# Shaping a minibinder against a putative thioesterase

The starting design is a 71-residue minibinder that meets its target, a putative thioesterase from Alphaproteobacteria, with two helices and the loop between them.

Target sequence: MYPFLRMTLVLRSEARKPPLGIFDTHQRSMLCLPSDADMFWEMNNGRILTFYDLGRVGLAQRTGLMRMLKAKGWGLVVAGSSVRYRARVRPFQRFDLRTRLLGWDARFIYLEQAMWRGDTACNHALLRNGVTERGRLVATDRVADAMGLSQVSPPLPNWVTRWTDADTARPWPPEV

Starting design: DNEEIFDLMFFYFRNQLMSAEHGVALDDDDADGAGGEEALAALDKKARKLFRPLAKAISAALGEDYLHRFQ

Predicted complex (target, then binder):
């Protein structure tokens, strides 16, 4: 079940914190619960993606992105991701969830997210997001304008552009 | 404020429902089918119906009654 109550509490908690700039790193200390664990007593990869949702919602809340999306009637969807898993997060461990906007291309907005336990990076992800209006992508220059930002993205890191280049070679529909 | 948080929760919920039922259109032709005025009204009606139990829980968590917005 999607954690709607957890999301409500995150939004309330984040609303009391100082605003963030759009390029600031959002950081939130969170607790892994037994309900977040799989049969191996560790947070599984699906639940990690669910926590990533909470991080992006928190960043969007504190940067004013969420308010802008609501005012425009625009949605925010995950169009793709790439995740690296290196260490476990287990029940009753606290972790630091970090979320940062990397930049955008003509169609998509790219964020990176990670969970840290102290000095140990546990996982790291690229999140490709789209802003939508009535189910269609909104061009990112319009999104930048709505946020009062330059339409010129910061340069995307090489590891991101290599990923997007590789993705353009991936067939759709899938061959399976 | 808490009313804004409640409204954001519904907005987020409706967006997730649209994505689950219609996906993300990568060209204009797909979006027209998903975004018709009657289809959007039906989605909004379905979202309000499905959200009502969550609205009770969310209102309780926020400590204020926002259920009138879904009556």

All structures and binding outcomes here are computed predictions about the interface, untested by experiment.

Binder helix 1 lays Ile5, Leu8, Met9, Phe11, Tyr12 and Phe13 across a largely hydrophobic surface that includes target Phe4, Met7, Leu11, Met66 and Leu69. The binder's loop runs beside target Gly135, Arg136 and Leu137, while helix 2 rests against target Phe4 and Thr8. Each design below is made from, and compared with, the incumbent, meaning the best design so far.

## 1. What does Tyr12→Leu do in helix 1?

Result: The mutation is predicted to be tolerated, and the incumbent stays. Tyrosine hydrogen-bonds to target Tyr2 and lies against Met7 and Val57. Leucine keeps only Val57 of these but reaches target Met66, while binder Leu8 and Phe11 lose touch with target Lys70 and Gly73, respectively. The hydrogen bond appears dispensable.

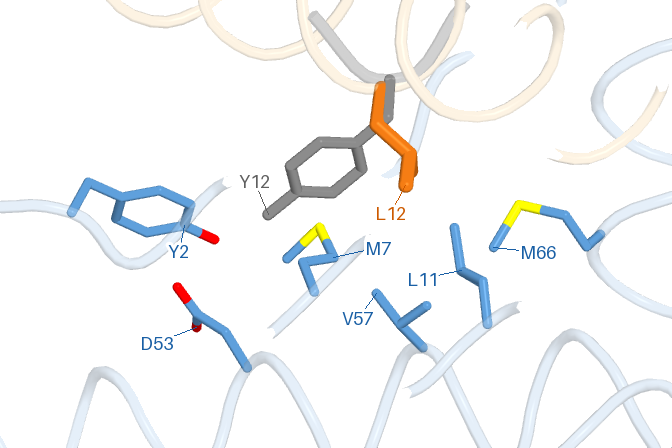
Tyr12→Leu near target Tyr2, Met7, Val57 and Met66, with the old side chain gray, the new one orange and target residues blue. These views use one predicted model apiece and draw its polar contacts as dashes; a bond that most other predictions lack is treated as absent in the text.

## 2. How does Leu62→Arg fare in helix 2?

Result: This design is far less likely to bind, by the model, and is dropped. Leucine sits against target Thr8, whereas the variant cannot be placed reliably on the target. A long, positive side chain may be a poor fit so near target Arg12, though there are no new contacts to confirm this.

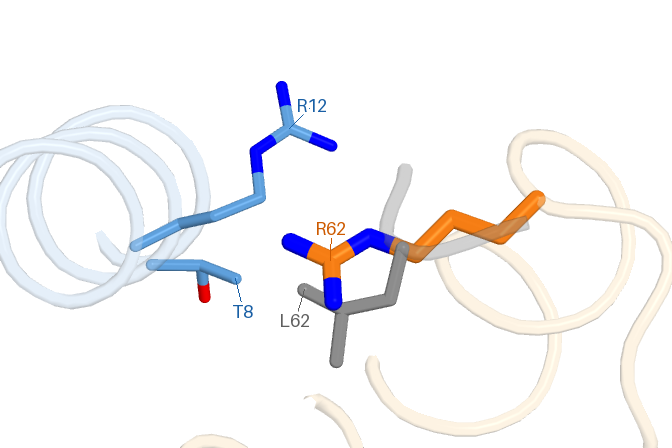
Leu62→Arg laid onto the earlier design's pose, beside target Thr8 and Arg12.

## 3. Does Phe13→Tyr matter in helix 1?

Result: The predicted effect is neutral, so Phe13 remains. Either ring rests on target Phe4, which suggests that the aromatic contact is indifferent to the added hydroxyl. Binder Leu8 and Phe11 again part from target Lys70 and Gly73 at no evident cost.

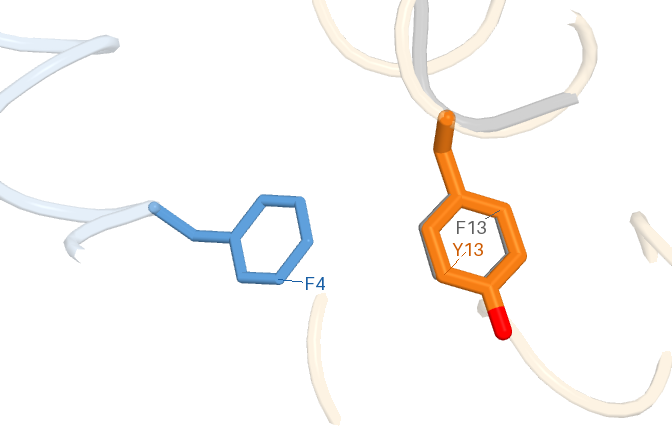
Phe13→Tyr next to target Phe4.

## 4. What follows from Leu8→Val in helix 1?

Result: The design is about as likely to bind as the incumbent, by the model, and does not replace it. Leucine spans target Met66 and Lys70, while the shorter valine reaches only Met66. That hydrophobic contact may be enough to maintain the fit.

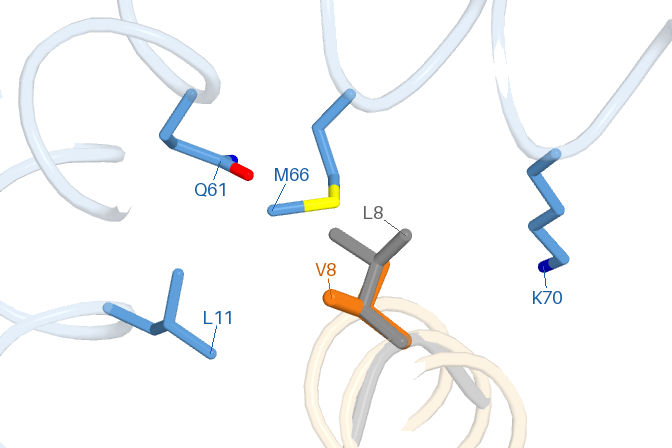
Leu8→Val among target Leu11, Gln61, Met66 and Lys70.

## 5. How does Gly35→Val play out in the loop?

Result: The mutation is predicted to be advantageous, and this design becomes the incumbent. Glycine has no lasting contact with the target. Valine lies against target Arg134 and forms backbone hydrogen bonds with it, although binder Tyr12 loses target Val57. A β-branched residue allows fewer conformations than glycine, so it plausibly steadies the loop for backbone pairing while adding contact surface.

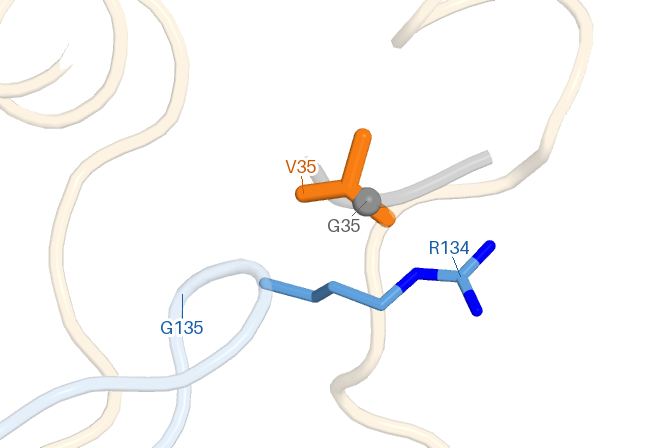
Gly35→Val beside target Arg134 and Gly135.

## 6. What happens when Glu37→Arg reverses a charge in helix 2?

Result: The reversal is predicted to be tolerated, but is not carried forward. Glutamate forms a salt bridge with target Arg134, and arginine finds no stable partner on the target. The bridge seems to contribute little, as is common where water competes for charged groups.

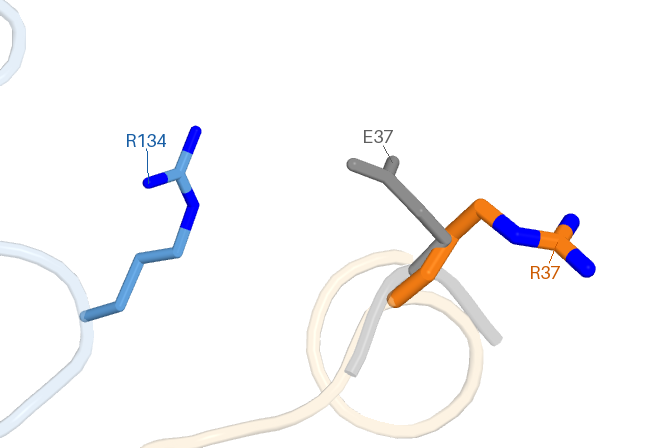
Glu37→Arg with target Arg134.

## 7. What is the effect of Ile58→Ser in helix 2?

Result: The predicted effect is negative, and Ile58 stays. In the incumbent, isoleucine only grazes target Leu5 and Thr8, and serine is similarly marginal against these and Phe4. Elsewhere, binder Leu26 loses target Phe108, while binder Asn2 and Tyr12 gain target Arg12 and Val57. These mixed shifts do not explain the outcome. Serine may support the helix or the binder's own core less well.

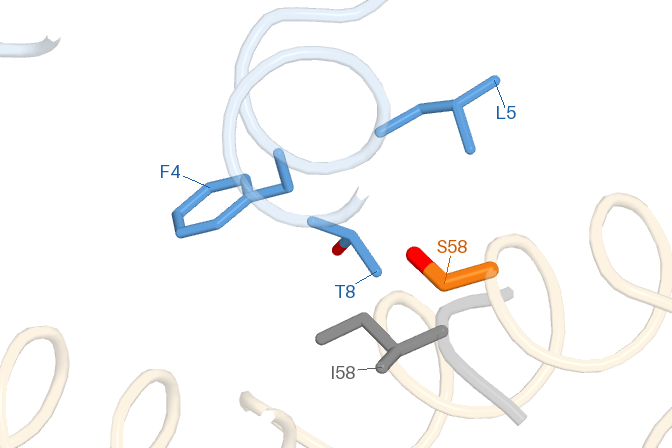
Ile58→Ser near target Phe4, Leu5 and Thr8.

## 8. What comes of Phe13→Pro/Asp30→Pro, in helix 1 and the loop?

Result: The pair is predicted to be severely damaging and is discarded. In the incumbent, Phe13 meets target Phe4, and Asp30 has a backbone hydrogen bond with target Arg136. The variant yields no dependable binding arrangement. Proline lacks an amide hydrogen and restricts the backbone, so it could break the helix or distort the loop, but neither mutation can be blamed alone.

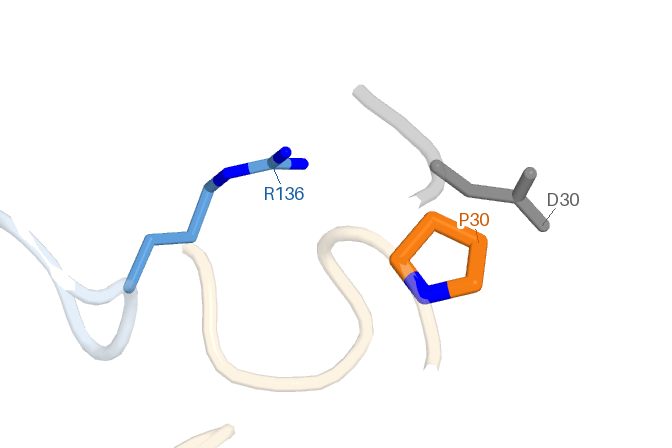
Asp30→Pro beside target Arg136.

## 9. How does helix 1 respond to Met9→Leu/Tyr12→Ile?

Result: The predicted effect is neutral, leaving the incumbent in place. Leu9 keeps methionine's contacts with target Met7, Thr8 and Leu11 but misses Phe4. Ile12 holds on to target Met7 and gives up the hydrogen bond to Tyr2. Both positions stay hydrophobic, which may matter more than their exact shapes.

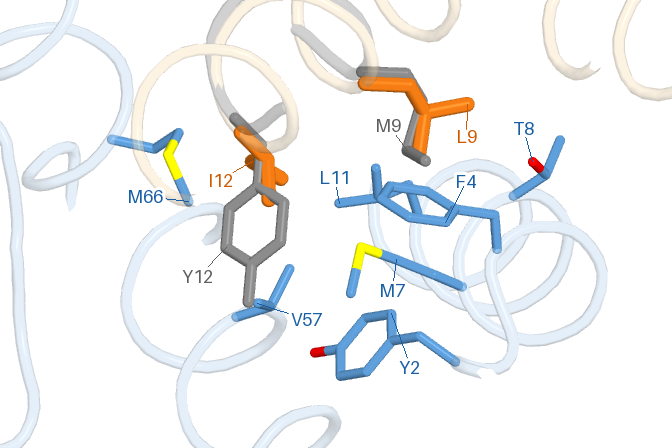
Met9→Leu/Tyr12→Ile among target Tyr2, Phe4, Met7, Thr8 and Leu11.

## 10. What about Met9→Arg in the same helix?

Result: By the model, this design is less likely to bind, so Met9 is retained. Arginine still touches target Met7 and Leu11, but not Phe4 or Thr8. Binder Tyr12 and Phe13 also separate from target Tyr2 and Phe4, though contacts appear with target Val57 and Arg12. Since leucine at position 9 also misses target Phe4, the likelier problem is a charge inside a hydrophobic patch.

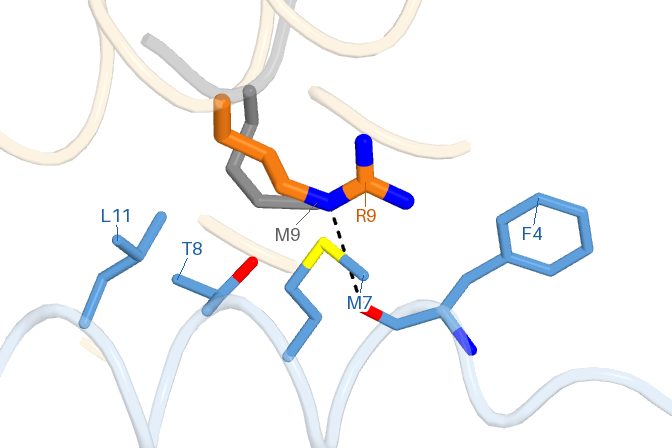
Met9→Arg with target Phe4, Met7, Thr8 and Leu11.

## 11. Does Asn15→Ser make a difference in helix 1?

Result: The mutation is predicted to be tolerated, and the incumbent is unchanged. Asparagine sits against target Gly75, whereas the smaller serine just brushes Gly75 and Leu76. Binder Leu26 also loses target Phe108. Close contact from position 15 to this target strand does not appear essential.

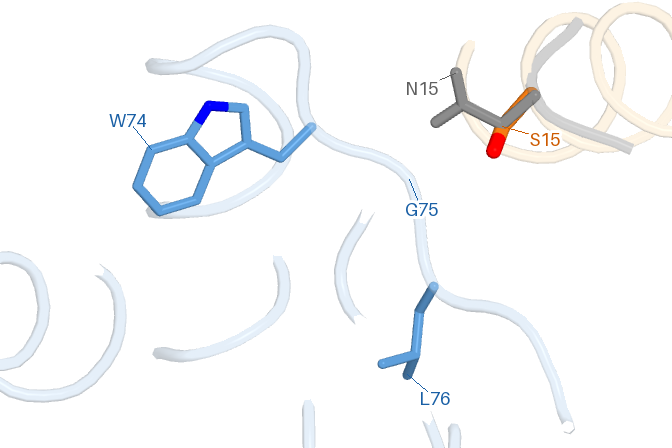
Asn15→Ser alongside target Trp74, Gly75 and Leu76.

## 12. How does Ile5→Glu/Ala61→Gln fare across the two helices?

Result: The combination is predicted to be damaging and is set aside. Glu5 retains isoleucine's contacts with target Leu11 and Arg12 and adds Ala15. Gln61 settles against target Leu5, which alanine only skims. Among other shifts, binder Tyr12 loses its hydrogen bond to target Tyr2, and binder Leu62 leaves target Thr8. Polar groups beside the target's leucines may be costly to strip of water, but the share of each mutation is unknown.

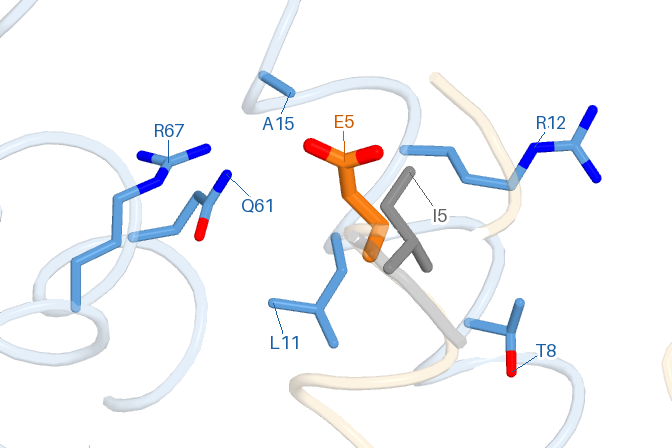
Ile5→Glu near target Leu11, Arg12 and Ala15.

## 13. What does Ser19→Asn/Ala61→Ile do across the two helices?

Result: The predicted effect is positive, and both mutations join Val35 in the incumbent. Where serine hardly reaches target Val77, Asn19 rests against it and hydrogen-bonds to the backbone of target Leu76. Ile61 fits against target Leu5, Thr8 and Leu9, with a backbone hydrogen bond to Arg12. Helix 1 also gains contacts with target Met66 and Val57, while its Leu8 loses target Lys70. An amide suits exposed strand backbone and isoleucine suits a leucine-rich surface, so either or both could be responsible.

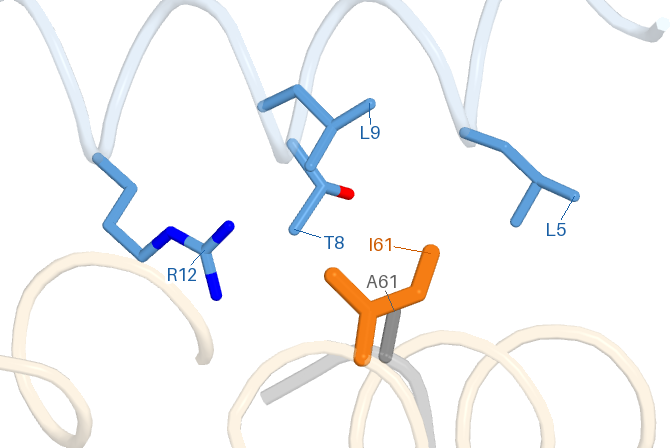
Ala61→Ile among target Leu5, Thr8, Leu9 and Arg12.

## 14. Does Ala25→Asp matter in the loop?

Result: Binding is about equally likely, by the model, and Ala25 stays. Both residues pair their backbone with that of target Gly135, an interaction that needs no particular side chain, which probably explains the indifference. Binder Asn19 loses contact with target Val77 without apparent penalty.

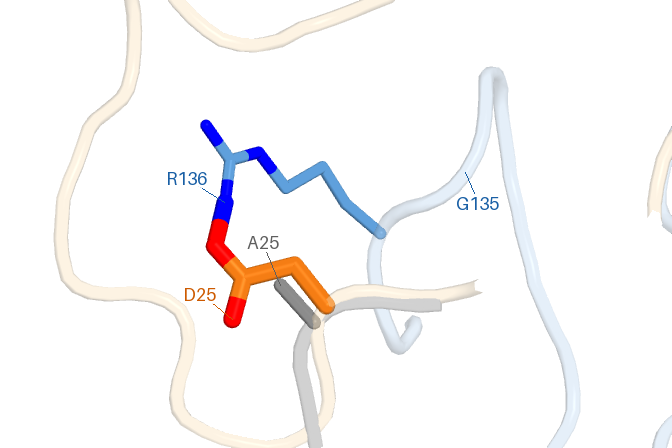
Ala25→Asp beside target Gly135 and Arg136.

## 15. What follows from Leu8→Phe in helix 1?

Result: This design is more likely to bind, by the model, and takes over as the incumbent. Leucine at this stage touches only target Met66. Phenylalanine keeps that contact and extends to target Gln61, Arg67 and Lys70, while binder Asp7 also meets target Lys70. The ring presumably fills space that neither leucine nor valine can, lying along the nonpolar stems of long polar side chains.

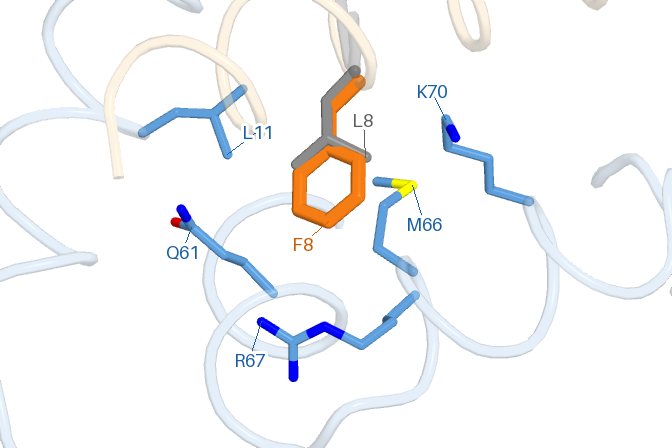
Leu8→Phe among target Gln61, Met66, Arg67 and Lys70.

## 16. How does helix 1 respond to Asn15→Phe?

Result: The predicted effect is neutral, so Asn15 is kept. Asparagine now touches target Gly75 and hydrogen-bonds to the backbone of Leu76. Phenylalanine trades that bond for broader coverage of target Gly75, Leu76 and Val77, while other helix 1 contacts with target Lys70, Thr8 and Val57 lapse. The gains and losses may simply cancel.

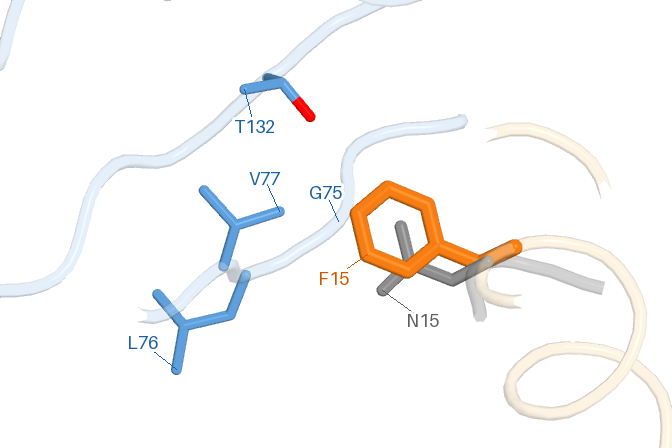
Asn15→Phe alongside target Gly75, Leu76, Val77 and Thr132.

## 17. What is the effect of Glu37→Pro in helix 2?

Result: Proline is predicted to be tolerated here, though it is not adopted. The salt bridge to target Arg134 disappears and no lasting contact replaces it, just as with arginine. Position 37 lies at the start of its helix, where proline is usually easier to accommodate than in the middle.

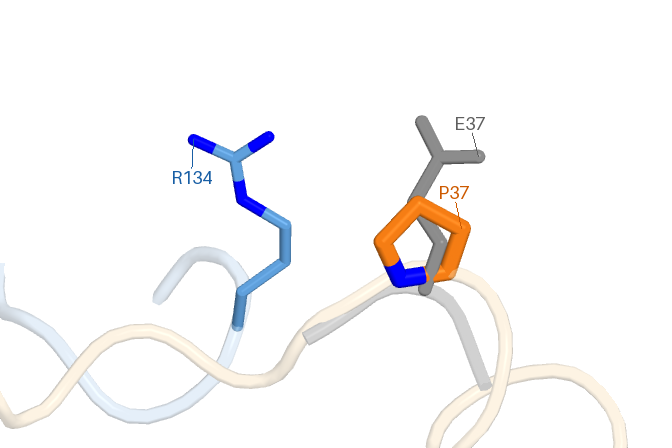
Glu37→Pro with target Arg134.

## 18. What does Phe11→Trp do in helix 1?

Result: The mutation is predicted to be advantageous and enters the incumbent. Phenylalanine contacts target Leu69, Lys70 and Gly73. Tryptophan keeps Leu69 and Lys70, adds target Met66, Gly75 and Leu76, and hydrogen-bonds to the backbone of target Trp74. Elsewhere, binder Val35 gains a backbone hydrogen bond to target Arg134, and binder Ala57 leaves target Leu5. The indole probably suits this spot by offering both a broad nonpolar face and an NH donor.

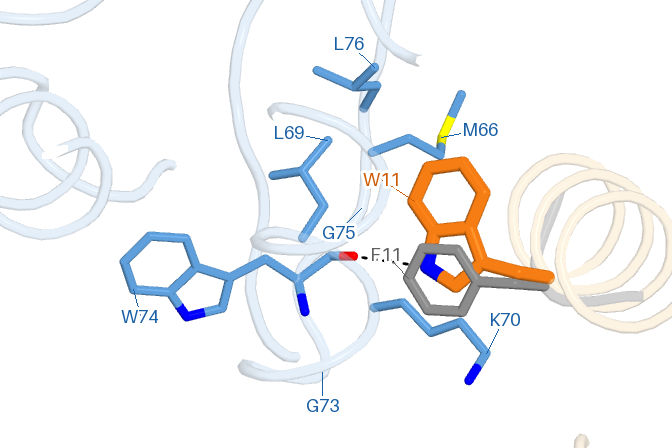
Phe11→Trp among target Met66, Leu69, Lys70, Trp74, Gly75 and Leu76.

## Which design comes out best?

The best of the series carries Leu8→Phe/Phe11→Trp/Ser19→Asn/Gly35→Val/Ala61→Ile. By the model, it is far more likely to bind than the starting design, and its interface is predicted with confidence. In this complex binder Phe8 lies against target Leu11, Val57 and Met66, so Met66 is its most consistent partner.

Final design: DNEEIFDFMFWYFRNQLMNAEHGVALDDDDADGAVGEEALAALDKKARKLFRPLAKAISAILGEDYLHRFQ

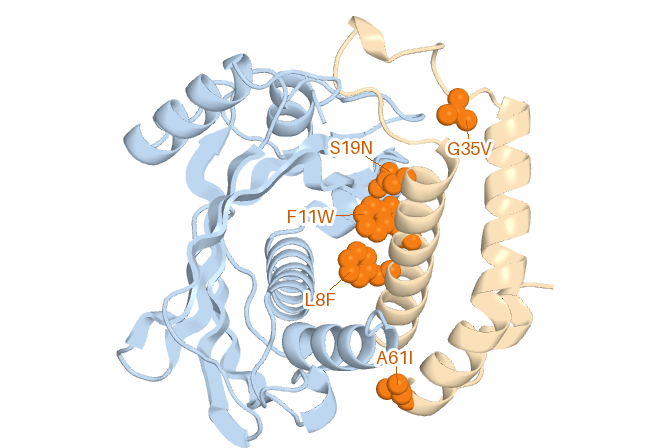
The whole final complex, with the target pale blue, the binder pale orange and side chains that differ from the start as orange spheres.

## What does this target want from a binder?

The predictions favor a hydrophobic face on helix 1, with large aromatics around target Met66: phenylalanine at binder position 8 and tryptophan at 11. Binder positions 9, 12 and 13 cover the patch around target Phe4 and Met7, accepting aliphatic replacements at 9 and 12 and tyrosine at 13. Position 15 accommodates both small polar and aromatic side chains.

They also favor hydrogen bonds to the target's backbone combined with close side-chain contact, as binder Val35 provides at target Arg134. Binder Asn19, at the target's Leu76 strand, and Ile61, against target Leu5 and Leu9, are favored as a pair. The salt bridge from binder position 37 appears optional.

The predictions argue against arginine at binder positions 9 and 62, serine at 58, the polar combination of Glu5 and Gln61, and prolines placed together at 13 and 30. On the whole, they favor keeping nonpolar the side chains that face the target's first helix.